Side-chain changes in a nanobody against a C_GCAxxG_C_C family protein

The target was a bacterial C_GCAxxG_C_C family protein: MDINTYVQKAAMLRQQGYNCCQAAAAALADQTTLTEEQLYQLASGFGLGMGNMEAACGALVGVGMIAGLHCGGRGTVRLTRQISEQFRQMCGGAILCKELKGISTGKVLCPCDQCVRNAILAYFAVMG

The starting nanobody, numbered sequentially along its chain, was: QVQLVESGGRLVQTGGSLRLSCAASGDTFNINSMGWFRQAPGKEREFVAAIFRKGGFSYYADSVAGRFTISRDNAKNTVALQMNSLKPEDTAIYYCAAYVRLSYDDVEQYWGQGTQVTVSS

Predicted starting complex, target first:
């Protein structure tokens, strides 16, 4: 499956009511041994910056889960550091949900659906 | 190890076009993706465009979408950025970058020296 197909699948999942973490993770299910349903359930608590917008973008967390599954849980932080930095530069300089949404400034740095796209692209830019 | 060398930056007038090139050398077999970033004076470096090794899929920052085109010649390990309809806001040092897999759990990002693009009014 090519990268554009993953991006399009994540957008469709968002339209079906998946939160940003669920959409990013579940779209990449074929990169893992987990089912889409298992990823939906696992990722569910990370939407909206873990509910109060104070945590990292759920889409970034979602692809971090996929990286962890790819690596078997070892050495993953080294890779997610690169993924996070690429994502930050694509999203206007932020990774926190509240900053991306512009809660304090009133100016959206990166809309949620674009954050999902950018997270998937950052994942493949690093992971190949 | 990978070396990246940019070329093609120069002064152009608003509305003009410019083509940047980046040549990769060294251990280029494990390049996952290549891209362009830019840094204007007093600003953070920002993403411009990237192209992936698999399938040649490309992606652009919103500020340049429709005006810039990234392309890759895998046989020559060269990436180009065609910049059309240039604006003064595009004035920056443009950097080529590549993600290179060094091992199963290690990926490093390599950077070129940068090439200056100046767009006059």
């Amino acid at each position: 499956m090519d990268i554009n197909t993953y991006v399009q699948k994540a957008a469709m999942l968002r339209q079906q009511g998946y939160n940003c973490c669920q959409a990013a993770a579940a779209a990449l299910a074929d990169q893992t041994t987990l089912t889409e349903e298992q990823l939906y359930q696992l990722a569910s608590g990370f939407g909206l910056g873990m509910g109060n917008m104070e945590a990292a973008c759920g889409a970034l967390v979602g692809v971090g889960m996929i990286a962890g599954l790819h690596c078997g849980g070892r050495g993953t932080v080294r890779l997610t550091r690169q993924i996070s930095e690429q994502f930050r530069q694509m999203c206007g300089g932020a990774i926190l949900c509240k900053e991306l949404k512009g809660i304090s400034t009133g100016k959206v740095l990166c809309p949620c659906d674009q954050c999902v796209r950018n997270a998937i692209l950052a994942y493949f830019a690093v992971m190949g | 190890q990978v070396q990246l060398v940019e070329s093609g930056g120069r002064l152009v007038q608003t509305g003009g076009s410019l083509r940047l090139s980046c040549a990769a050398s060294g251990d280029t077999f494990n390049i996952n993706s290549m891209g362009w970033f830019r840094q204007a004076p007093g600003k953070e470096r920002e993403f411009v465009a990237a192209i992936f090794r698999k399938g040649g899929f490309s992606y652009y920052a919103d500020s340049v979408a429709g005006r810039f085109t990234i392309s890759r010649d895998n046989a020559k390990n060269t990436v180009a950025l065609q910049m059309n309809s240039l604006k003064p806001e595009d004035t920056a040092i443009y950097y080529c970058a590549a993600y290179v897999r060094l091992s199963y759990d290690d990926v490093e990002q390599y950077w070129g020296q940068g090439t200056q693009v100046t767009v006059s009014s």

All structures and effects on binding were computed, not measured.

The first round made the binder change Val107Met. In CDR3, Val107 lay against target Leu79 and Val126, and its backbone hydrogen-bonded to Gln82. Predicted binding went sharply downward. The variant could not be placed reliably on the target, possibly because methionine was too long for the space.

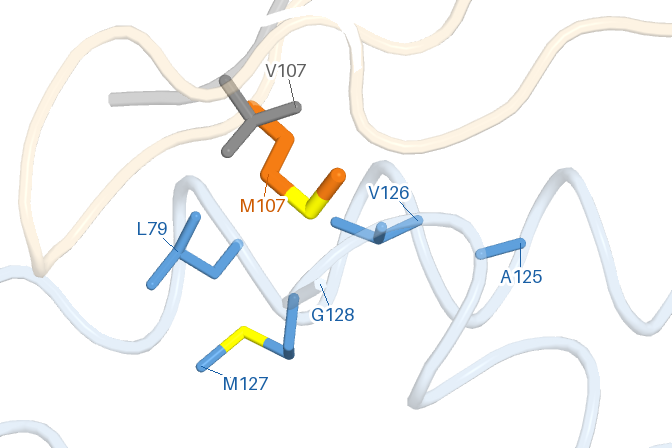
Val107Met laid onto the parent's pose, with the old side chain gray, the new one orange and target residues, including Leu79 and Val126, blue. The close-ups each come from a single predicted structure, whose polar contacts are dashed; a bond that most other predictions lack is treated as absent in the text.

Val107Ile altered the same contact with target Leu79 and Val126. The prediction was that it would severely compromise binding. No dependable complex emerged. Isoleucine keeps valine's branching and adds only one carbon, which suggested a tight limit on size.

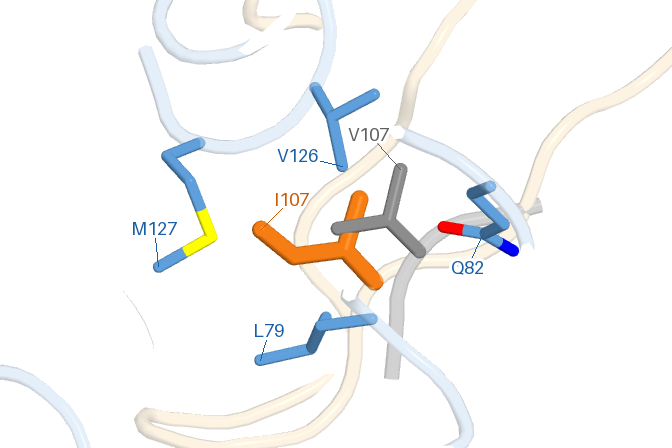
Val107Ile beside target Leu79, Gln82 and Val126.

Phe57Ile replaced a CDR2 ring that rested on target Asn4 and Leu121. The result was a probable impairment. The binding geometry became uncertain, and a flat ring may have covered this surface better than a shorter, branched chain.

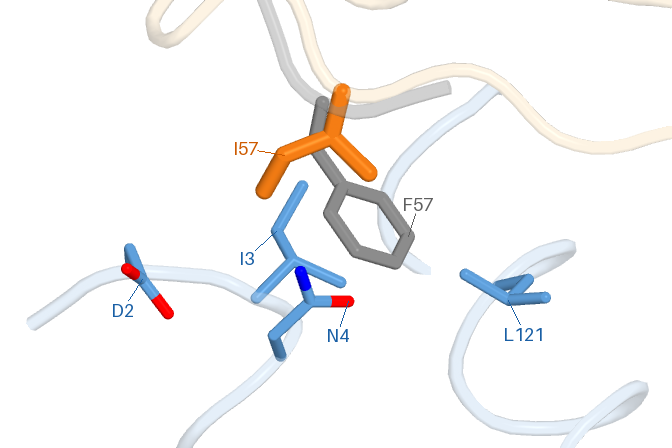
Phe57Ile beside target Ile3, Asn4 and Leu121.

Phe52Trp enlarged the CDR2 residue that touched target Ile3, Leu121, Phe124 and Ala125. By the model's reckoning, the variant bound about as well as the parent sequence, which was retained. Tryptophan kept those contacts and hydrogen-bonded to the Leu121 backbone, while binder Tyr99 gained a bond to the backbone of target Gln82. This nonpolar patch apparently accepted extra bulk without rewarding it.

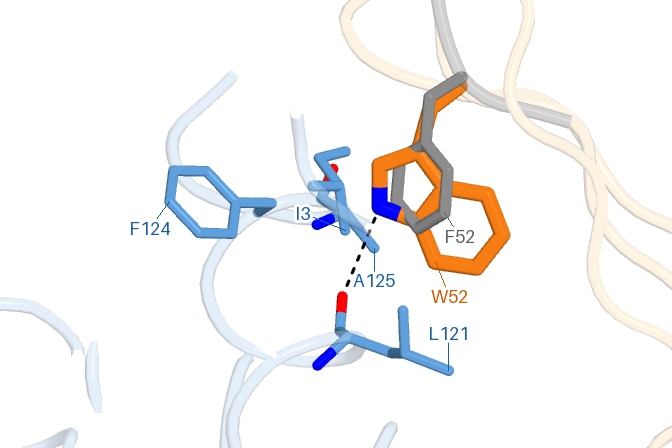
Phe52Trp among target Ile3, Leu121, Phe124 and Ala125.

The next round paired Phe52His, on the same patch, with Glu108Met, at a CDR3 residue that only grazed target Gln82. With both in place, the binder was predicted to underperform the parent sequence. It had no well-defined position on the target. Polar histidine may have suited the patch poorly, but neither change was tested alone.

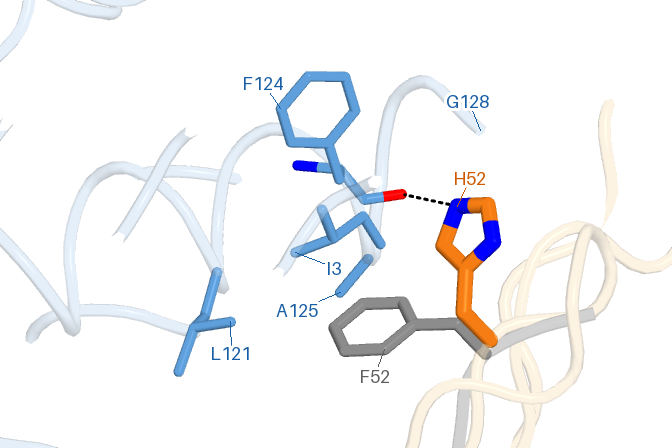
Phe52His among target Ile3, Leu121, Phe124 and Ala125.

Tyr104His changed a CDR3 residue that hydrogen-bonded to the backbone of target His70 and leaned on Cys71. Computed binding moved upward, and the variant became the parent sequence. Binder His104 lay against target His70 and bonded to it through its own backbone, while binder Asp106 drew away from target Arg78. The smaller ring perhaps let the loop settle better at this helix end.

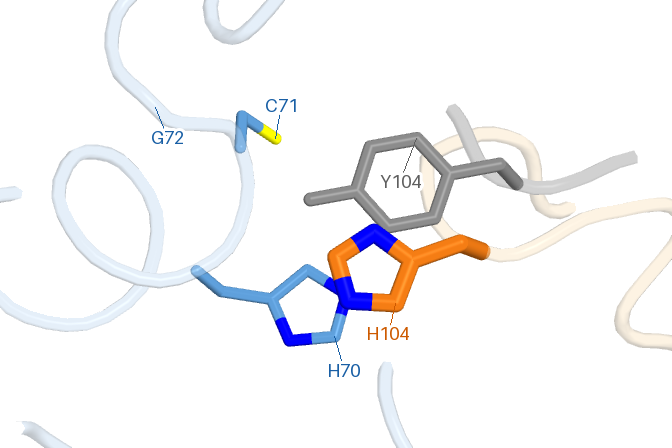
Tyr104His beside target His70 and Cys71.

Tyr59Gln removed a CDR2 ring that covered target Met90 and Leu121. Binding was expected to be badly compromised by this change. No trustworthy arrangement of the two proteins was found. A polar amide was probably a poor cover for two hydrophobic side chains.

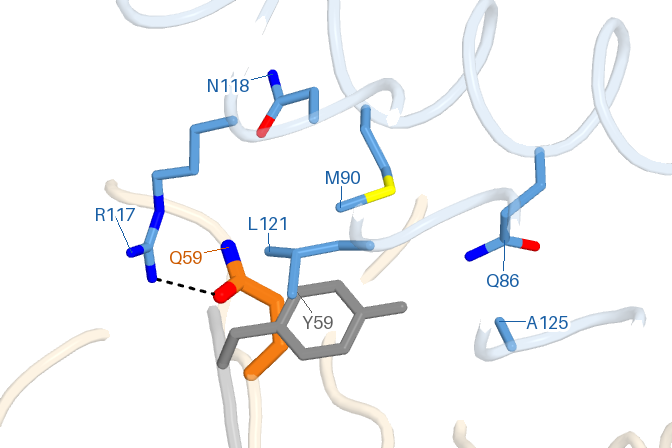
Tyr59Gln near target Gln86, Met90 and Leu121.

Asn32Asp, Tyr99Phe and Asp106His came together. In CDR1, Asn32 hydrogen-bonded to the backbone of target Val126 and touched Gly128. In CDR3, Tyr99 contacted target Gln82, Gln86, Ala125 and Val126, with a hydrogen bond to Gln86, while Asp106 only brushed target Arg78 and Leu79. The prediction was a large impairment, with no reliable complex to inspect. Aspartate cannot donate a hydrogen bond as asparagine's amide does, and phenylalanine lacks tyrosine's hydroxyl, but any of the three changes could have been responsible.

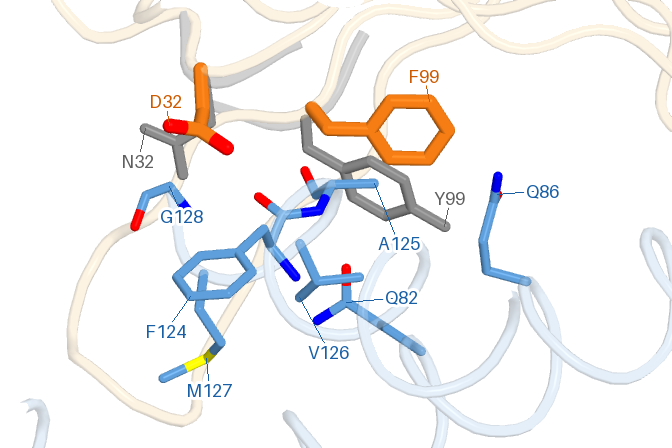
Tyr99Phe and Asn32Asp laid onto the parent's pose, near target Gln82, Gln86, Val126 and Gly128.

Tyr59Phe took the hydroxyl off the ring over target Met90 and Leu121. The model judged the variant about as good a binder as the parent sequence, and it was not carried forward. Phenylalanine preserved both contacts. Taken with the glutamine result, this implied that nonpolar surface mattered more here than hydrogen bonding.

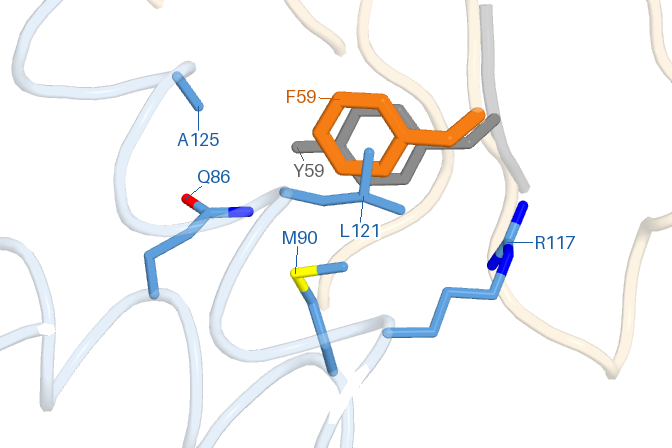
Tyr59Phe near target Gln86, Met90 and Leu121.

Phe52Ile was combined with Asp105Thr. Binder Phe52 sat on target Ile3, Leu121, Phe124 and Ala125, and Asp105 in CDR3 touched target Cys71. With this pair, the binder outperformed the parent sequence in the prediction and replaced it. Ile52 kept all of those partners except Leu121, Thr105 still met Cys71, and binder Tyr99 lost its hydrogen bond to target Gln86. The contacts did not explain the gain, and neither change could be credited alone.

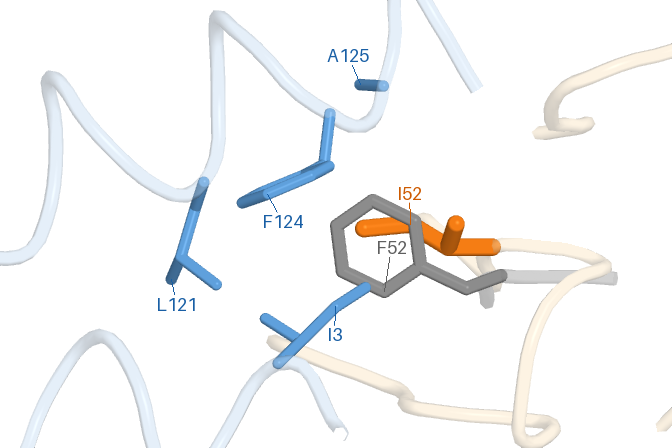
Phe52Ile among target Ile3, Leu121, Phe124 and Ala125.

Ile52Arg and Thr105Ser revisited both positions, where isoleucine touched target Ile3, Phe124 and Ala125 and threonine touched Cys71. The direction of predicted binding was downward. Arg52 retained only Phe124 and reached the backbone of target Gly128 with a hydrogen bond, while Ser105 made little contact. A hydrogen bond to target Gln86 passed from binder Tyr59 to Tyr99. Reduced nonpolar packing at either changed site was a plausible cause.

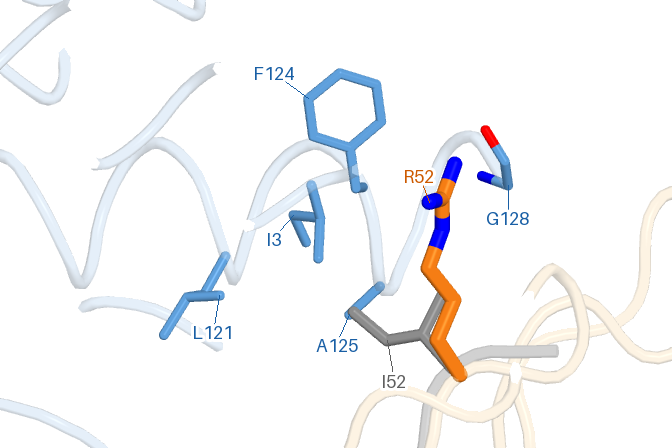
Ile52Arg near target Ile3, Phe124, Ala125 and Gly128.

Asp106Trp replaced a binder residue that by then formed a salt bridge with target Arg78. The change would probably leave binding about the same, according to the model, and the parent sequence stood. Tryptophan lay against Arg78, and this packing may have offset the loss of the charge pair.

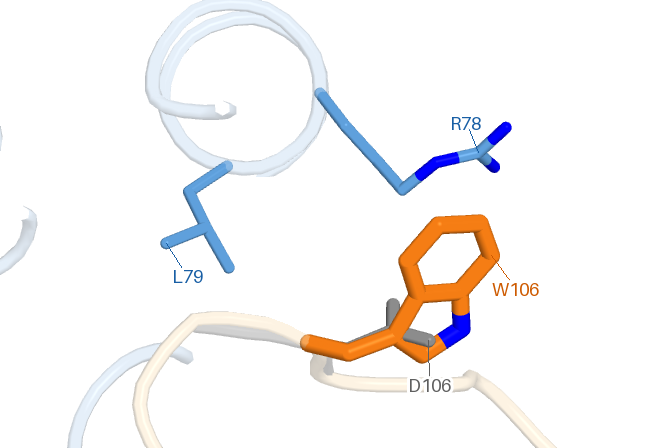
Asp106Trp beside target Arg78 and Leu79.

His104Arg changed the residue that rested on target His70 and hydrogen-bonded with it through both backbones. The modelled effect was a probable wash, so histidine stayed. Arginine kept only a bond to the His70 backbone. Tyrosine had made such a bond too, so the contacts left it unclear why histidine had surpassed tyrosine but not arginine.

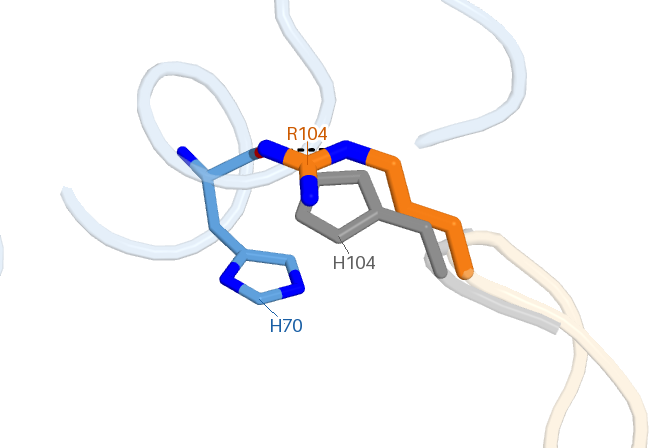
His104Arg beside target His70.

Phe57Tyr, Tyr59Met and Asp106Trp were then made together. Binder Phe57 touched target Ile3, Asn4 and Leu121; Tyr59 covered target Met90 and Leu121 and hydrogen-bonded to Gln86; and Asp106 paired with target Arg78. By the model's estimate, the variant was a stronger binder than the parent sequence, and all three changes were kept. Tyr57 held the old contacts and added a hydrogen bond to target Arg117. Met59 kept the hydrophobic contacts without the Gln86 bond, Trp106 lay on Arg78, and the backbone of framework Phe47 gained a bond to target Gln89. Since Asp106Trp alone had been neutral, the gain probably involved the CDR2 changes, although their shares could not be separated.

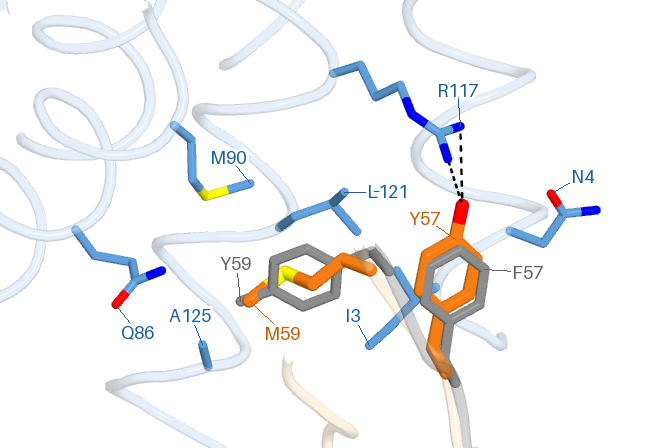
Phe57Tyr and Tyr59Met near target Ile3, Asn4, Met90, Arg117 and Leu121.

Another round combined Ser33Arg, Lys54Gln and Tyr57Trp. In CDR1, Ser33 touched target Ala125 and hydrogen-bonded to its backbone. In CDR2, Lys54 lay along target Ile3, Phe124 and Gly128, and Tyr57 met target Ile3, Asn4, Leu121 and Arg117. With these changes, the binder was predicted to fall far short of the parent sequence. Its placement was unresolved. Crowding by arginine where serine had fitted, or loss of the tyrosine hydroxyl, could have contributed, but no single cause was isolated.

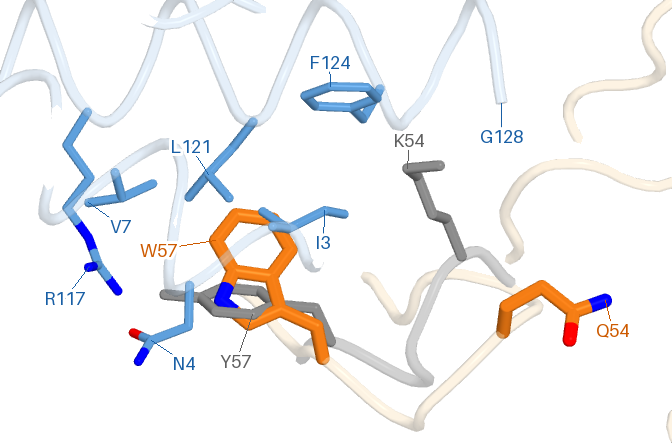
Tyr57Trp and Lys54Gln laid onto the parent's pose, near target Ile3, Asn4, Arg117, Leu121 and Phe124.

Val107Leu returned to the valine against target Leu79 and Val126, with its backbone bond to Gln82. Computed binding dropped steeply, and no credible complex was obtained. As with methionine and isoleucine, a larger hydrophobic side chain seemed not to fit.

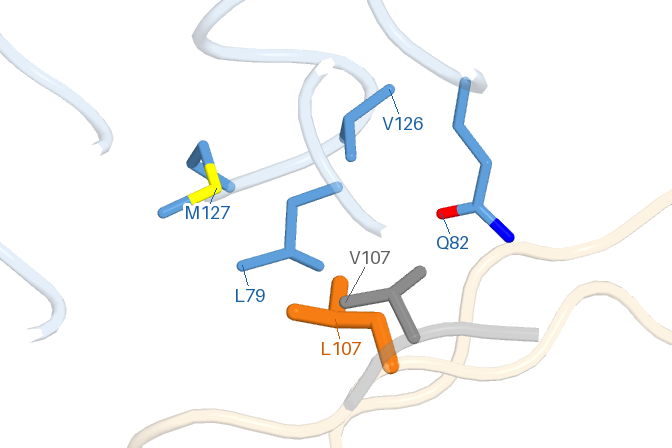
Val107Leu beside target Leu79, Gln82 and Val126.

The best design carried Phe52Ile, Phe57Tyr, Tyr59Met, Tyr104His, Asp105Thr and Asp106Trp. It had a confidently modelled interface and was predicted to bind far better than the starting nanobody.

Its sequence was: QVQLVESGGRLVQTGGSLRLSCAASGDTFNINSMGWFRQAPGKEREFVAAIIRKGGYSMYADSVAGRFTISRDNAKNTVALQMNSLKPEDTAIYYCAAYVRLSHTWVEQYWGQGTQVTVSS

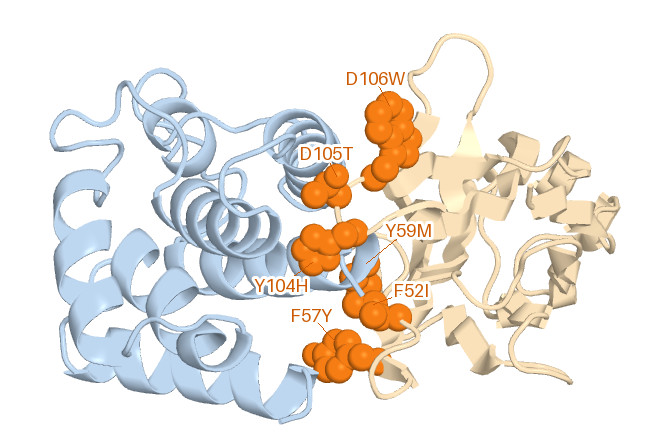
The final complex, with the target pale blue, the binder pale orange and side chains that differ from the start as orange spheres.

Overall, the predictions favored a binder whose CDR2 laid nonpolar surface over target Ile3, Met90, Leu121, Phe124 and Ala125. Binder position 52 accepted isoleucine, phenylalanine or tryptophan, and position 59 accepted methionine, phenylalanine or tyrosine. Position 57 appeared to prefer a six-membered aromatic ring, with tyrosine also reaching target Arg117. Glutamine at 59 and isoleucine at 57 were disfavored, as were the combinations that put histidine or arginine at 52.

In CDR3, the predictions most clearly favored keeping Val107 against target Leu79 and Val126, and avoiding even one extra carbon there. Histidine or arginine at binder position 104 suited target His70, and aspartate or tryptophan at 106 suited target Arg78. Binder Asn32, Ser33, Lys54 and Tyr99, gathered around the target's C-terminal end, seemed safest left alone, although they were changed only alongside other residues.